The target is the bacterial anaerobic ribonucleoside-triphosphate reductase-activating protein.

Target sequence: MSWLNLASWIPCTEVEGPGRRAALWVQGCDKRCIGCCNPGYLKIMERDILSAETMIERLLAAHEEWGLEGVTFLGGEPFLQAQGLAVVAEAVSRAGLSVMTFTGYTLEELNDLSLPGTRGLLAWTDVLVDGPYEALNPDRSRNWVGSTNQRFHYLTDRYNSSIEGVDVPDRQLELRIRDDGRLVFNGWPFLIR

Starting minibinder sequence: MEYKVEETEEGIIVNIFREKDTLRLRVRKAPLPNKFIINEKNNDLTEDELEVVAEEIREKWFP

Computed backbone of the complex, before any changes:
Amino acid sequence: MSWLNLASWIPCTEVEGPGRRAALWVQGCDKRCIGCCNPGYLKIMERDILSAETMIERLLAAHEEWGLEGVTFLGGEPFLQAQGLAVVAEAVSRAGLSVMTFTGYTLEELNDLSLPGTRGLLAWTDVLVDGPYEALNPDRSRNWVGSTNQRFHYLTDRYNSSIEGVDVPDRQLELRIRDDGRLVFNGWPFLIR
Amino acid sequence: MEYKVEETEEGIIVNIFREKDTLRLRVRKAPLPNKFIINEKNNDLTEDELEVVAEEIREKWFP
Repeated sequence: MSWLNLASWIPCTEVEGPGRRAALWVQGCDKRCIGCCNPGYLKIMERDILSAETMIERLLAAHEEWGLEGVTFLGGEPFLQAQGLAVVAEAVSRAGLSVMTFTGYTLEELNDLSLPGTRGLLAWTDVLVDGPYEALNPDRSRNWVGSTNQRFHYLTDRYNSSIEGVDVPDRQLELRIRDDGRLVFNGWPFLIR
Repeated sequence: MEYKVEETEEGIIVNIFREKDTLRLRVRKAPLPNKFIINEKNNDLTEDELEVVAEEIREKWFP
């Protein structure tokens, strides 16, 4: 049985990759992004330990309800949980959903480190976005990445570089107003001053 | 802060008047309940600017 430690998830979002996607933020990172799942200080995330099978059930239910294009893996560091995510990625891919995975490692580092499950997660990922966020090298020309060092890798033919939006990126932020009045955000990286 | 709100077919535009430019924030409902999409071009937002957008969302959709 494979397990996930989930910081947060959204069953349907339009701002975490191409089309309508479910987005998963896993908890925990061995790099500078520990604490919050991205540089947006307004995001609130919860811990949730669940089986890969339960997550698959949730994602397929979300697909049935919302007509998803795919699933996006973000968070802390997805490749620290690659065994569980590979199981999820395979299942949703077989159901026709695309998989987009963000990582703070470079692809070269992933190949060198041999973290458990890495080959499986890469095998079922359509688009990998690699590289740590670098605040001193902001990228305002491409979708979904915050710094110029981050790279898109098209591991299948599902997508190509047109999704990057180089000429006309459209910065999108999703805002949710909680019942207690608090604001929660997700989406393209912001510098909020 | 000085700003102006326009109605659109999908929601609102919040126009925030900065010293040297005007920030146009397009706001529409997202698929999930209580979720909204804010489109912004070429600028980072301040916390105060995000709070203005949140208040206008509340007035429009949660009166």

All structures and outcomes described here are computed predictions, and none has been tested by experiment.

## Candidate 1: I38V and E40Q

With I38V and E40Q, the modelled complex seems about as tightly bound as with the starting design, which remains the incumbent. The smaller valine in the binder's fourth strand still rests against target Leu175 but no longer against Leu173. Both positions keep their backbone hydrogen bonds, to target Leu173 and Arg171, which may explain why the swaps are tolerated.

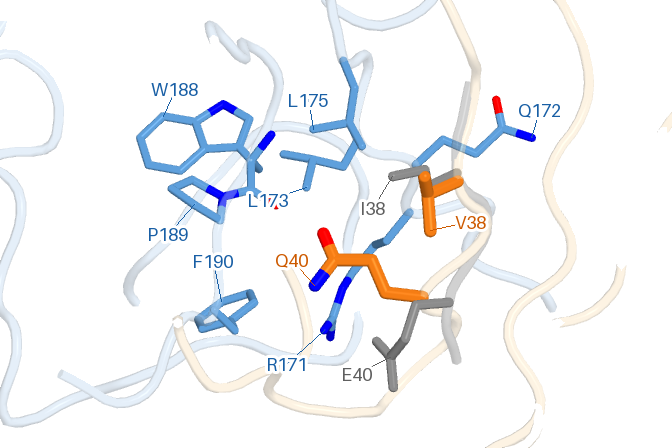
I38V and E40Q near target Arg171, Leu173 and Leu175, with old side chains in gray, new ones in orange and target residues in blue. In every panel, a dashed line is a polar contact in that particular model; a bond that most other predictions lack is treated as absent in the text.

## Candidate 2: E40N and E47M

In the E40N and E47M variant, the binder's predicted hold on the target is stronger, and both swaps carry forward. In the binder's helix, Glu47 only grazes target Ile192, whereas the nonpolar Met47 lies against the ring of target Phe185. Loop position 40 trades its backbone bond to target Arg171 for contact with Pro189, and binder Asn42 gains a hydrogen bond to the backbone of target Arg140. Covering Phe185 plausibly helps, although neither swap is tested alone.

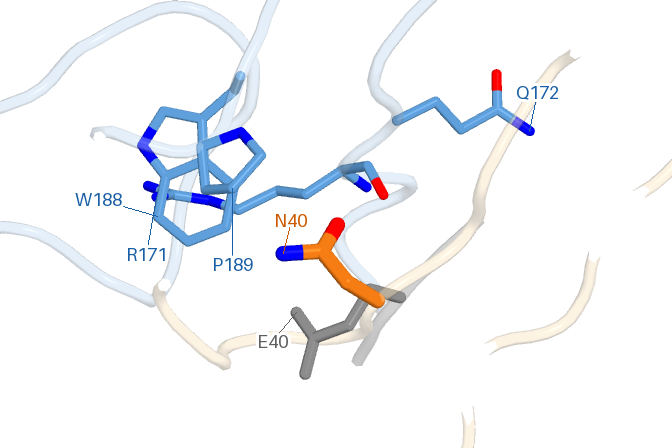
E40N beside target Arg171, Trp188 and Pro189.

## Candidate 3: N39S and N42E

In terms of predicted binding, N39S with N42E improves on the incumbent and replaces it. In the fourth strand, Ser39 gives up the asparagine's hydrogen bond to target Asp170 and its packing against Gln172, while loop position 42 loses its hydrogen bonds to target Arg140. Binder Asp44 also loses a salt bridge to that arginine. Binder Asn40 recovers the backbone bond to target Arg171, but the contacts, mostly losses, do not readily explain the gain.

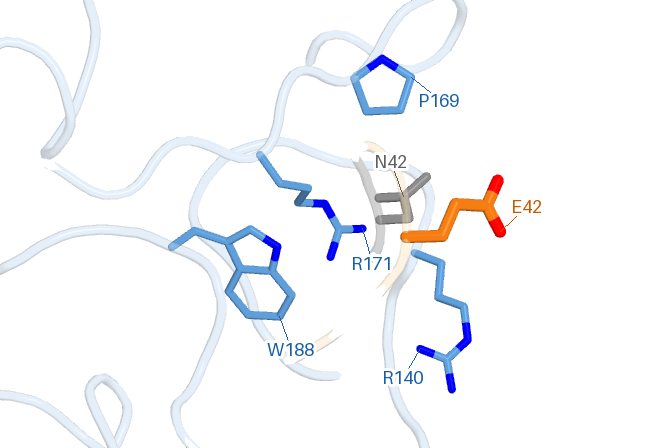
N42E beside target Arg140, Arg171 and Trp188.

## Candidate 4: L50V and I57T

With L50V and I57T, interaction with the target is predicted to be strongly disfavoured, and the incumbent stays. On the binder's helix, Leu50 fits against target Leu173, Leu175, Leu183 and Phe185, and Ile57 meets target Ile177. Val50 and Thr57 merely brush Phe185 and Ile177, respectively. Smaller side chains, one of them polar, probably leave this hydrophobic face poorly covered.

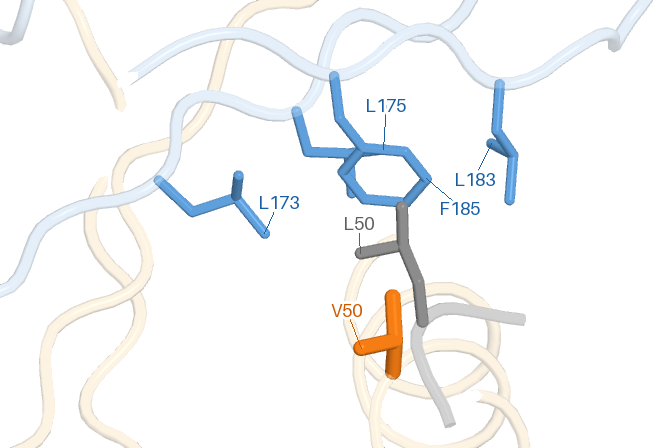
L50V among target Leu173, Leu175, Leu183 and Phe185.

## Candidate 5: N34W and L45D

N34W with L45D is likely a large setback for predicted binding, and neither swap is kept. Binder Leu45 ties its loop to the target, packing against Pro189 and Leu191 and forming backbone bonds with Phe190 and Ile192. Asp45 makes no lasting contact, as might be expected of a charge in nonpolar surroundings. Binder Asn34 lightly touches target Leu175 and Arg176, whereas Trp34 lies against target Ile10 and Pro11. The whole binder docks differently, so the loss is hard to assign to either swap.

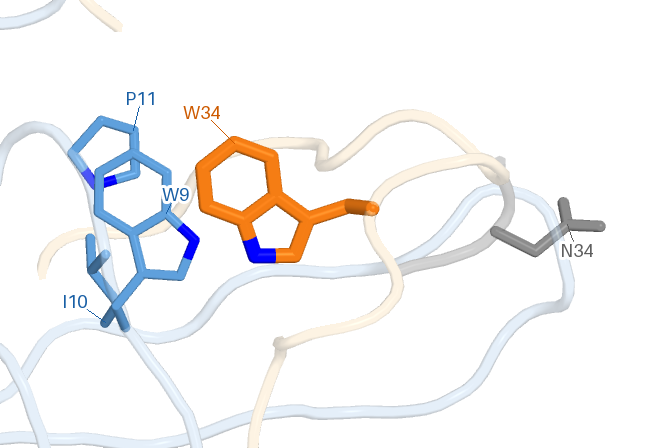
N34W near target Trp9, Ile10 and Pro11, with the old binder overlaid on the new pose.

## Candidate 6: L32R and L50M

With L32R and L50M, the modelled complex seems far more loosely bound, so the incumbent stands. Binder loop residue Leu32 contacts target Cys12 and Trp66; Arg32 keeps only Trp66 and brings a positive charge close to target Arg20. Binder Met50 retains only target Leu173 from the leucine's hydrophobic patch. Repulsion and lost packing may both contribute.

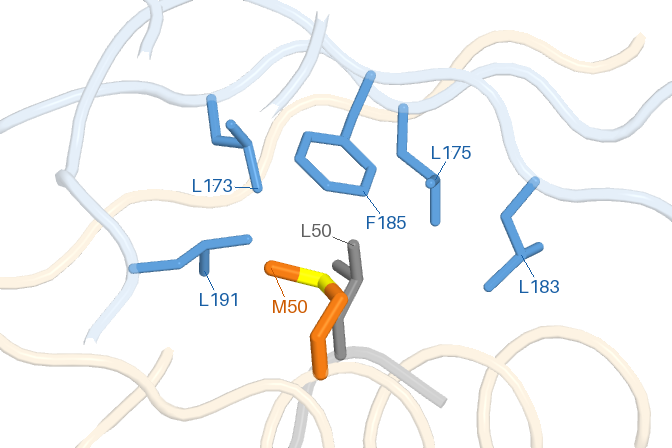
L50M among target Leu173, Leu175, Leu183 and Phe185.

## Candidate 7: L32E and N43D

In the L32E and N43D variant, the binder's predicted hold is essentially unchanged, and the swaps are not adopted. Binder Glu32 keeps target Trp66, loses Cys12 and approaches the like charge of Glu14. Loop position 43, previously just grazing target Pro189, forms a salt bridge with Arg140, and binder Asp44 gains one with target Arg171. These charge pairs may offset a cost at position 32.

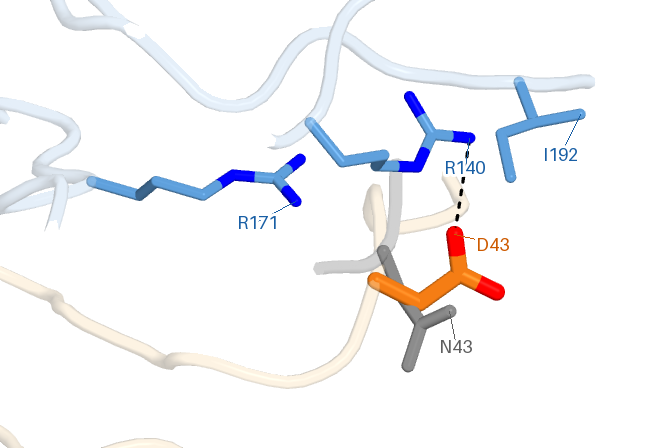
N43D beside target Arg140, Arg171 and Ile192.

## Candidate 8: F36I and N40Y

In terms of predicted binding, F36I with N40Y is neither a gain nor a loss, and the incumbent is retained. Both positions keep their backbone bonds. Ile36 adds packing against target Leu175, and Tyr40 against target Arg171 and Trp188. Binder Leu50, however, loses target Leu175 and Leu183, which may cancel the benefit.

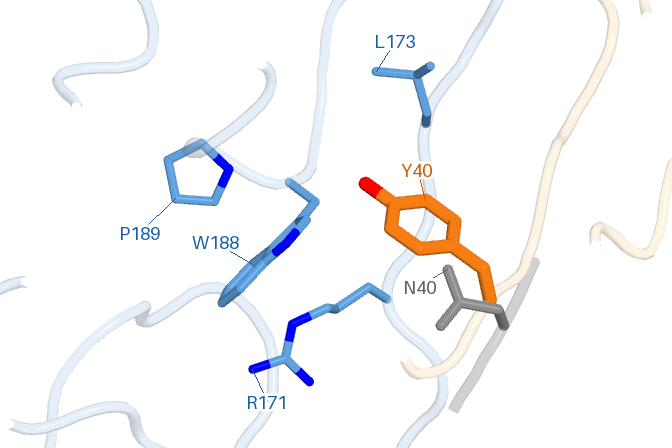
N40Y beside target Arg171, Trp188 and Pro189.

## Candidate 9: V27I and A54S

With V27I and A54S, interaction with the target is expected to be disfavoured, and both swaps are dropped. Position 27, in the binder's third strand, has no persistent target contact with either side chain. In the helix, Ser54 meets target Leu183 as alanine does, but binder Met47 loses target Phe185 and binder Leu50 loses target Leu175. A hydroxyl may suit this nonpolar face poorly, although an indirect effect of V27I cannot be excluded.

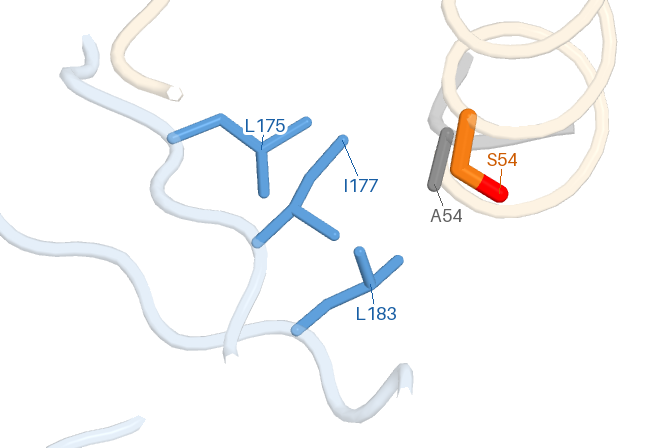
A54S near target Leu175, Ile177 and Leu183.

## Candidate 10: L32F and L50F

L32F with L50F is likely a setback for computed binding, leaving the incumbent in place. Both phenylalanines keep the leucines' partners, and Phe32 adds target Arg20. Among other shifts, binder Met47 moves from target Phe185 to Ile192, and binder Leu45 loses its backbone bond to target Ile192. The larger ring at position 50 may fill the site at its neighbours' expense.

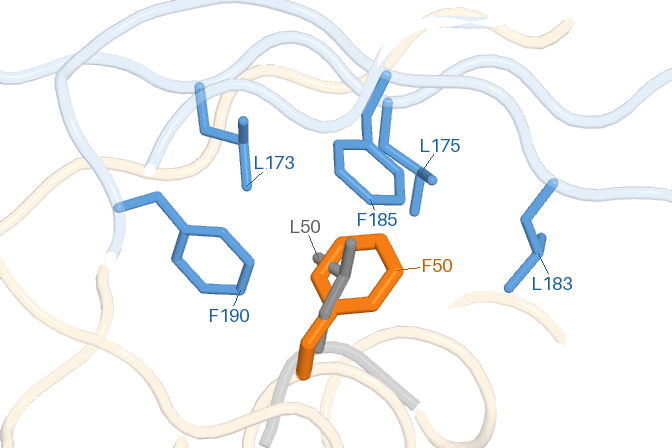
L50F among target Leu173, Leu175, Leu183 and Phe185.

## Candidate 11: E51I and A54I

With E51I and A54I, the modelled complex seems more loosely bound, and neither helix swap is kept. Position 51 loses its marginal contact with target Leu183, while position 54 still rests on that residue. The binder gains packing around target Ile177, but its Ile38 loses target Leu175, its Met47 loses target Phe185, and its Leu45 loses the bond to target Ile192. Extra bulk at position 54 may shift how the helix sits.

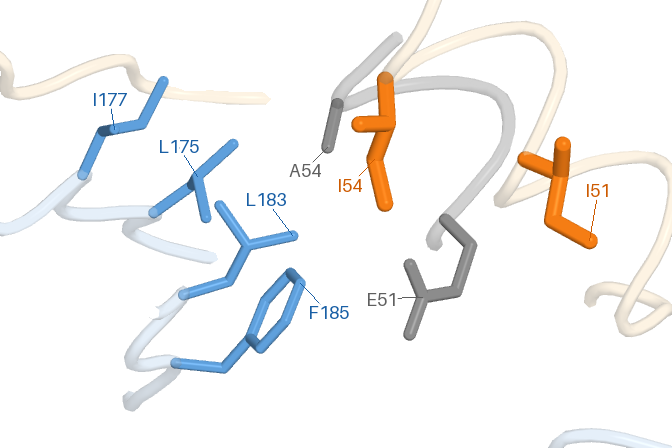
E51I and A54I near target Ile177, Leu183 and Phe185.

## Candidate 12: A30S

In the A30S variant, the binder's predicted hold is stronger, making this the new incumbent. Binder loop residue Ala30 scarcely reaches target Glu14, whereas serine forms a hydrogen bond with it. The gain belongs to this single swap, probably because a small hydroxyl donor suits the nearby carboxylate.

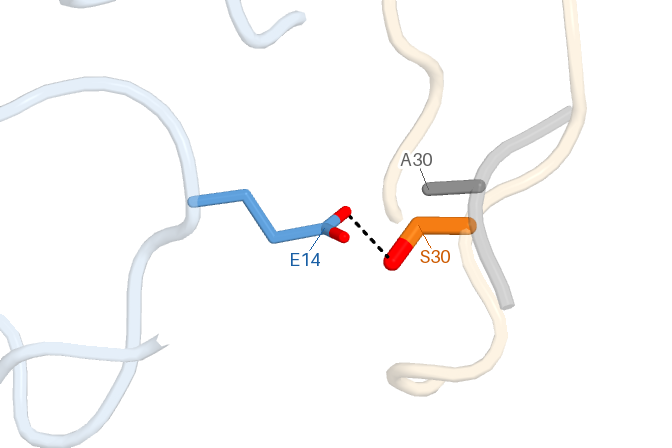
A30S beside target Glu14.

## Candidate 13: K35A and N40E

In terms of predicted binding, K35A with N40E is about level with the incumbent, which stays. Binder Lys35, in the fourth strand, forms a salt bridge with target Glu174 and a hydrogen bond to the Cys12 backbone, but also lies against the positive Arg176. Alanine removes attraction and repulsion together, perhaps evening out. Binder Glu40 keeps the backbone bond to target Arg171. Binder Ser30 switches from target Glu14 to Glu174, and binder Pro31 settles against target Glu14 and Arg20.

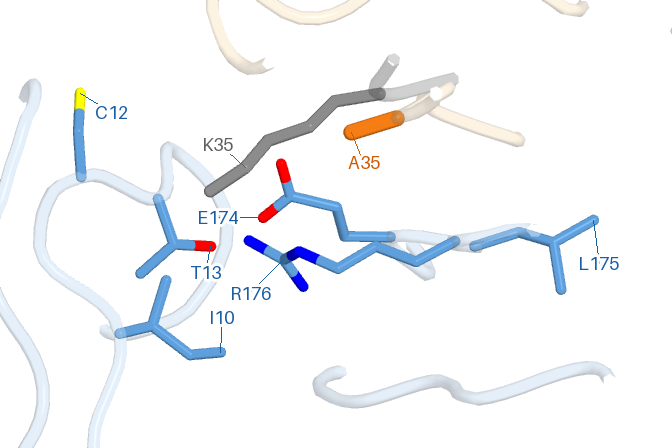
K35A near target Cys12, Glu174 and Arg176.

## Candidate 14: F36L and I37N

With F36L and I37N, interaction with the target is predicted to be strongly disfavoured, and the incumbent holds. Leu36 preserves the fourth strand's backbone bond to target Leu175. Binder Ile37 lies across target Glu14, Gln172 and Glu174, whereas Asn37 only skims the target strand. Binder Arg28 and Ser30 also lose their salt bridge and hydrogen bond to target Glu14. Isoleucine may organize this polar patch by packing against the carbon stems of its side chains, though F36L could share the cost.

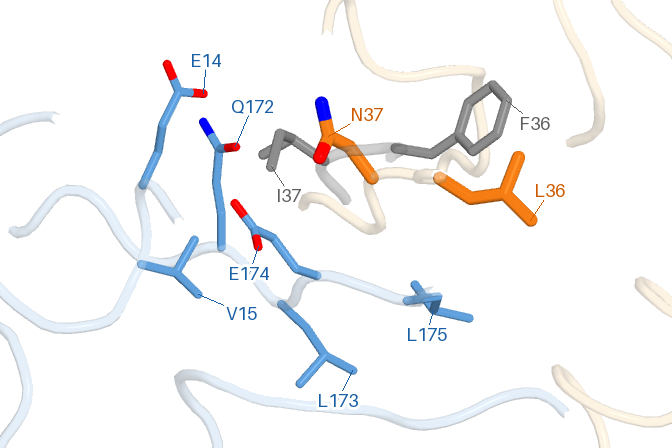
F36L and I37N near target Glu14, Gln172, Glu174 and Leu175.

## Candidate 15: S30A and K35A

S30A with K35A is likely an improvement in predicted binding, and both swaps are kept. Position 30 trades its hydrogen bond to target Glu14 for packing against Glu174. Ala35 gives up the lysine's polar bonds but touches target Arg176 without repulsion, and binder Pro31 gains target Cys12, Glu14 and Arg20. The small side chains may let the loop sit closer. This design differs from candidate 3 only by K35A, so that swap appears beneficial when position 30 is alanine.

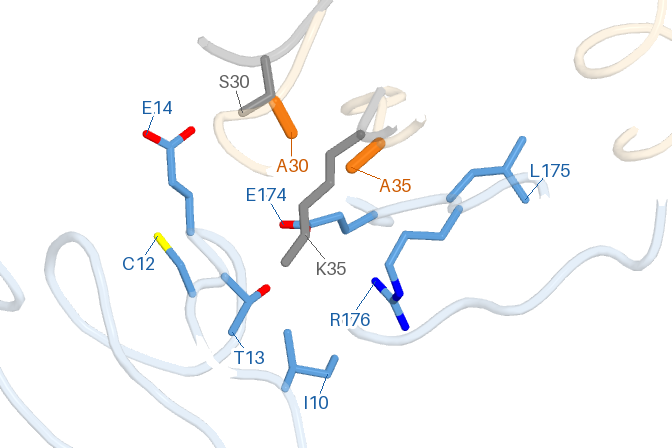
S30A and K35A near target Cys12, Glu14, Glu174 and Arg176.

## Final design and target preferences

Candidate 15 is the best design overall and is predicted to bind far better than the start. It carries K35A, N39S, E40N, N42E and E47M.

Final sequence: MEYKVEETEEGIIVNIFREKDTLRLRVRKAPLPNAFIISNKENDLTMDELEVVAEEIREKWFP

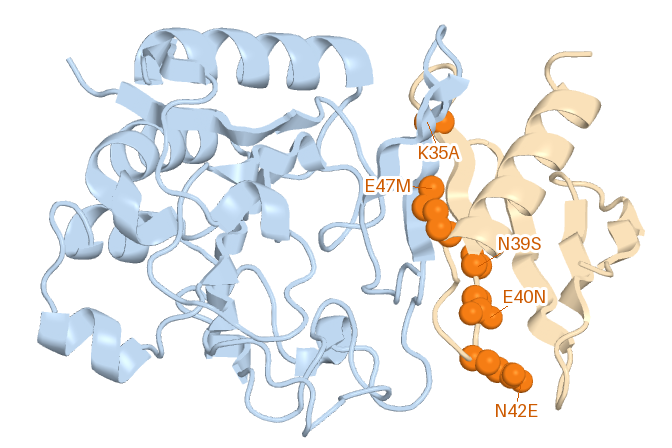
The final complex, with the target in pale blue, the binder in pale orange and side chains that differ from the start as orange spheres.

The predictions favour a binder that pairs along the target's strand, with backbone bonds from positions 34, 36, 38 and 40 to target Ile177, Leu175, Leu173 and Arg171. Position 40 accepts varied side chains, while position 37 appears to prefer nonpolar isoleucine to asparagine. Near target Glu14, they favour a salt bridge from binder Arg28, alanines at 30 and 35, and close packing by Pro31 and Leu32. At the other end, binder Asp44 offers a negative charge to target Arg140, and binder Leu45 offers a nonpolar surface to target Phe190.

Against the target's hydrophobic face, the favoured helix presents nonpolar side chains of matched size: Met47, Leu50, Ala54 and Ile57. Every candidate that replaces Leu50 or Ala54 fares worse, though always alongside a second swap. With the same caveat, the predictions argue against aspartate at 45, threonine at 57 and a positive charge at 32 beside target Arg20.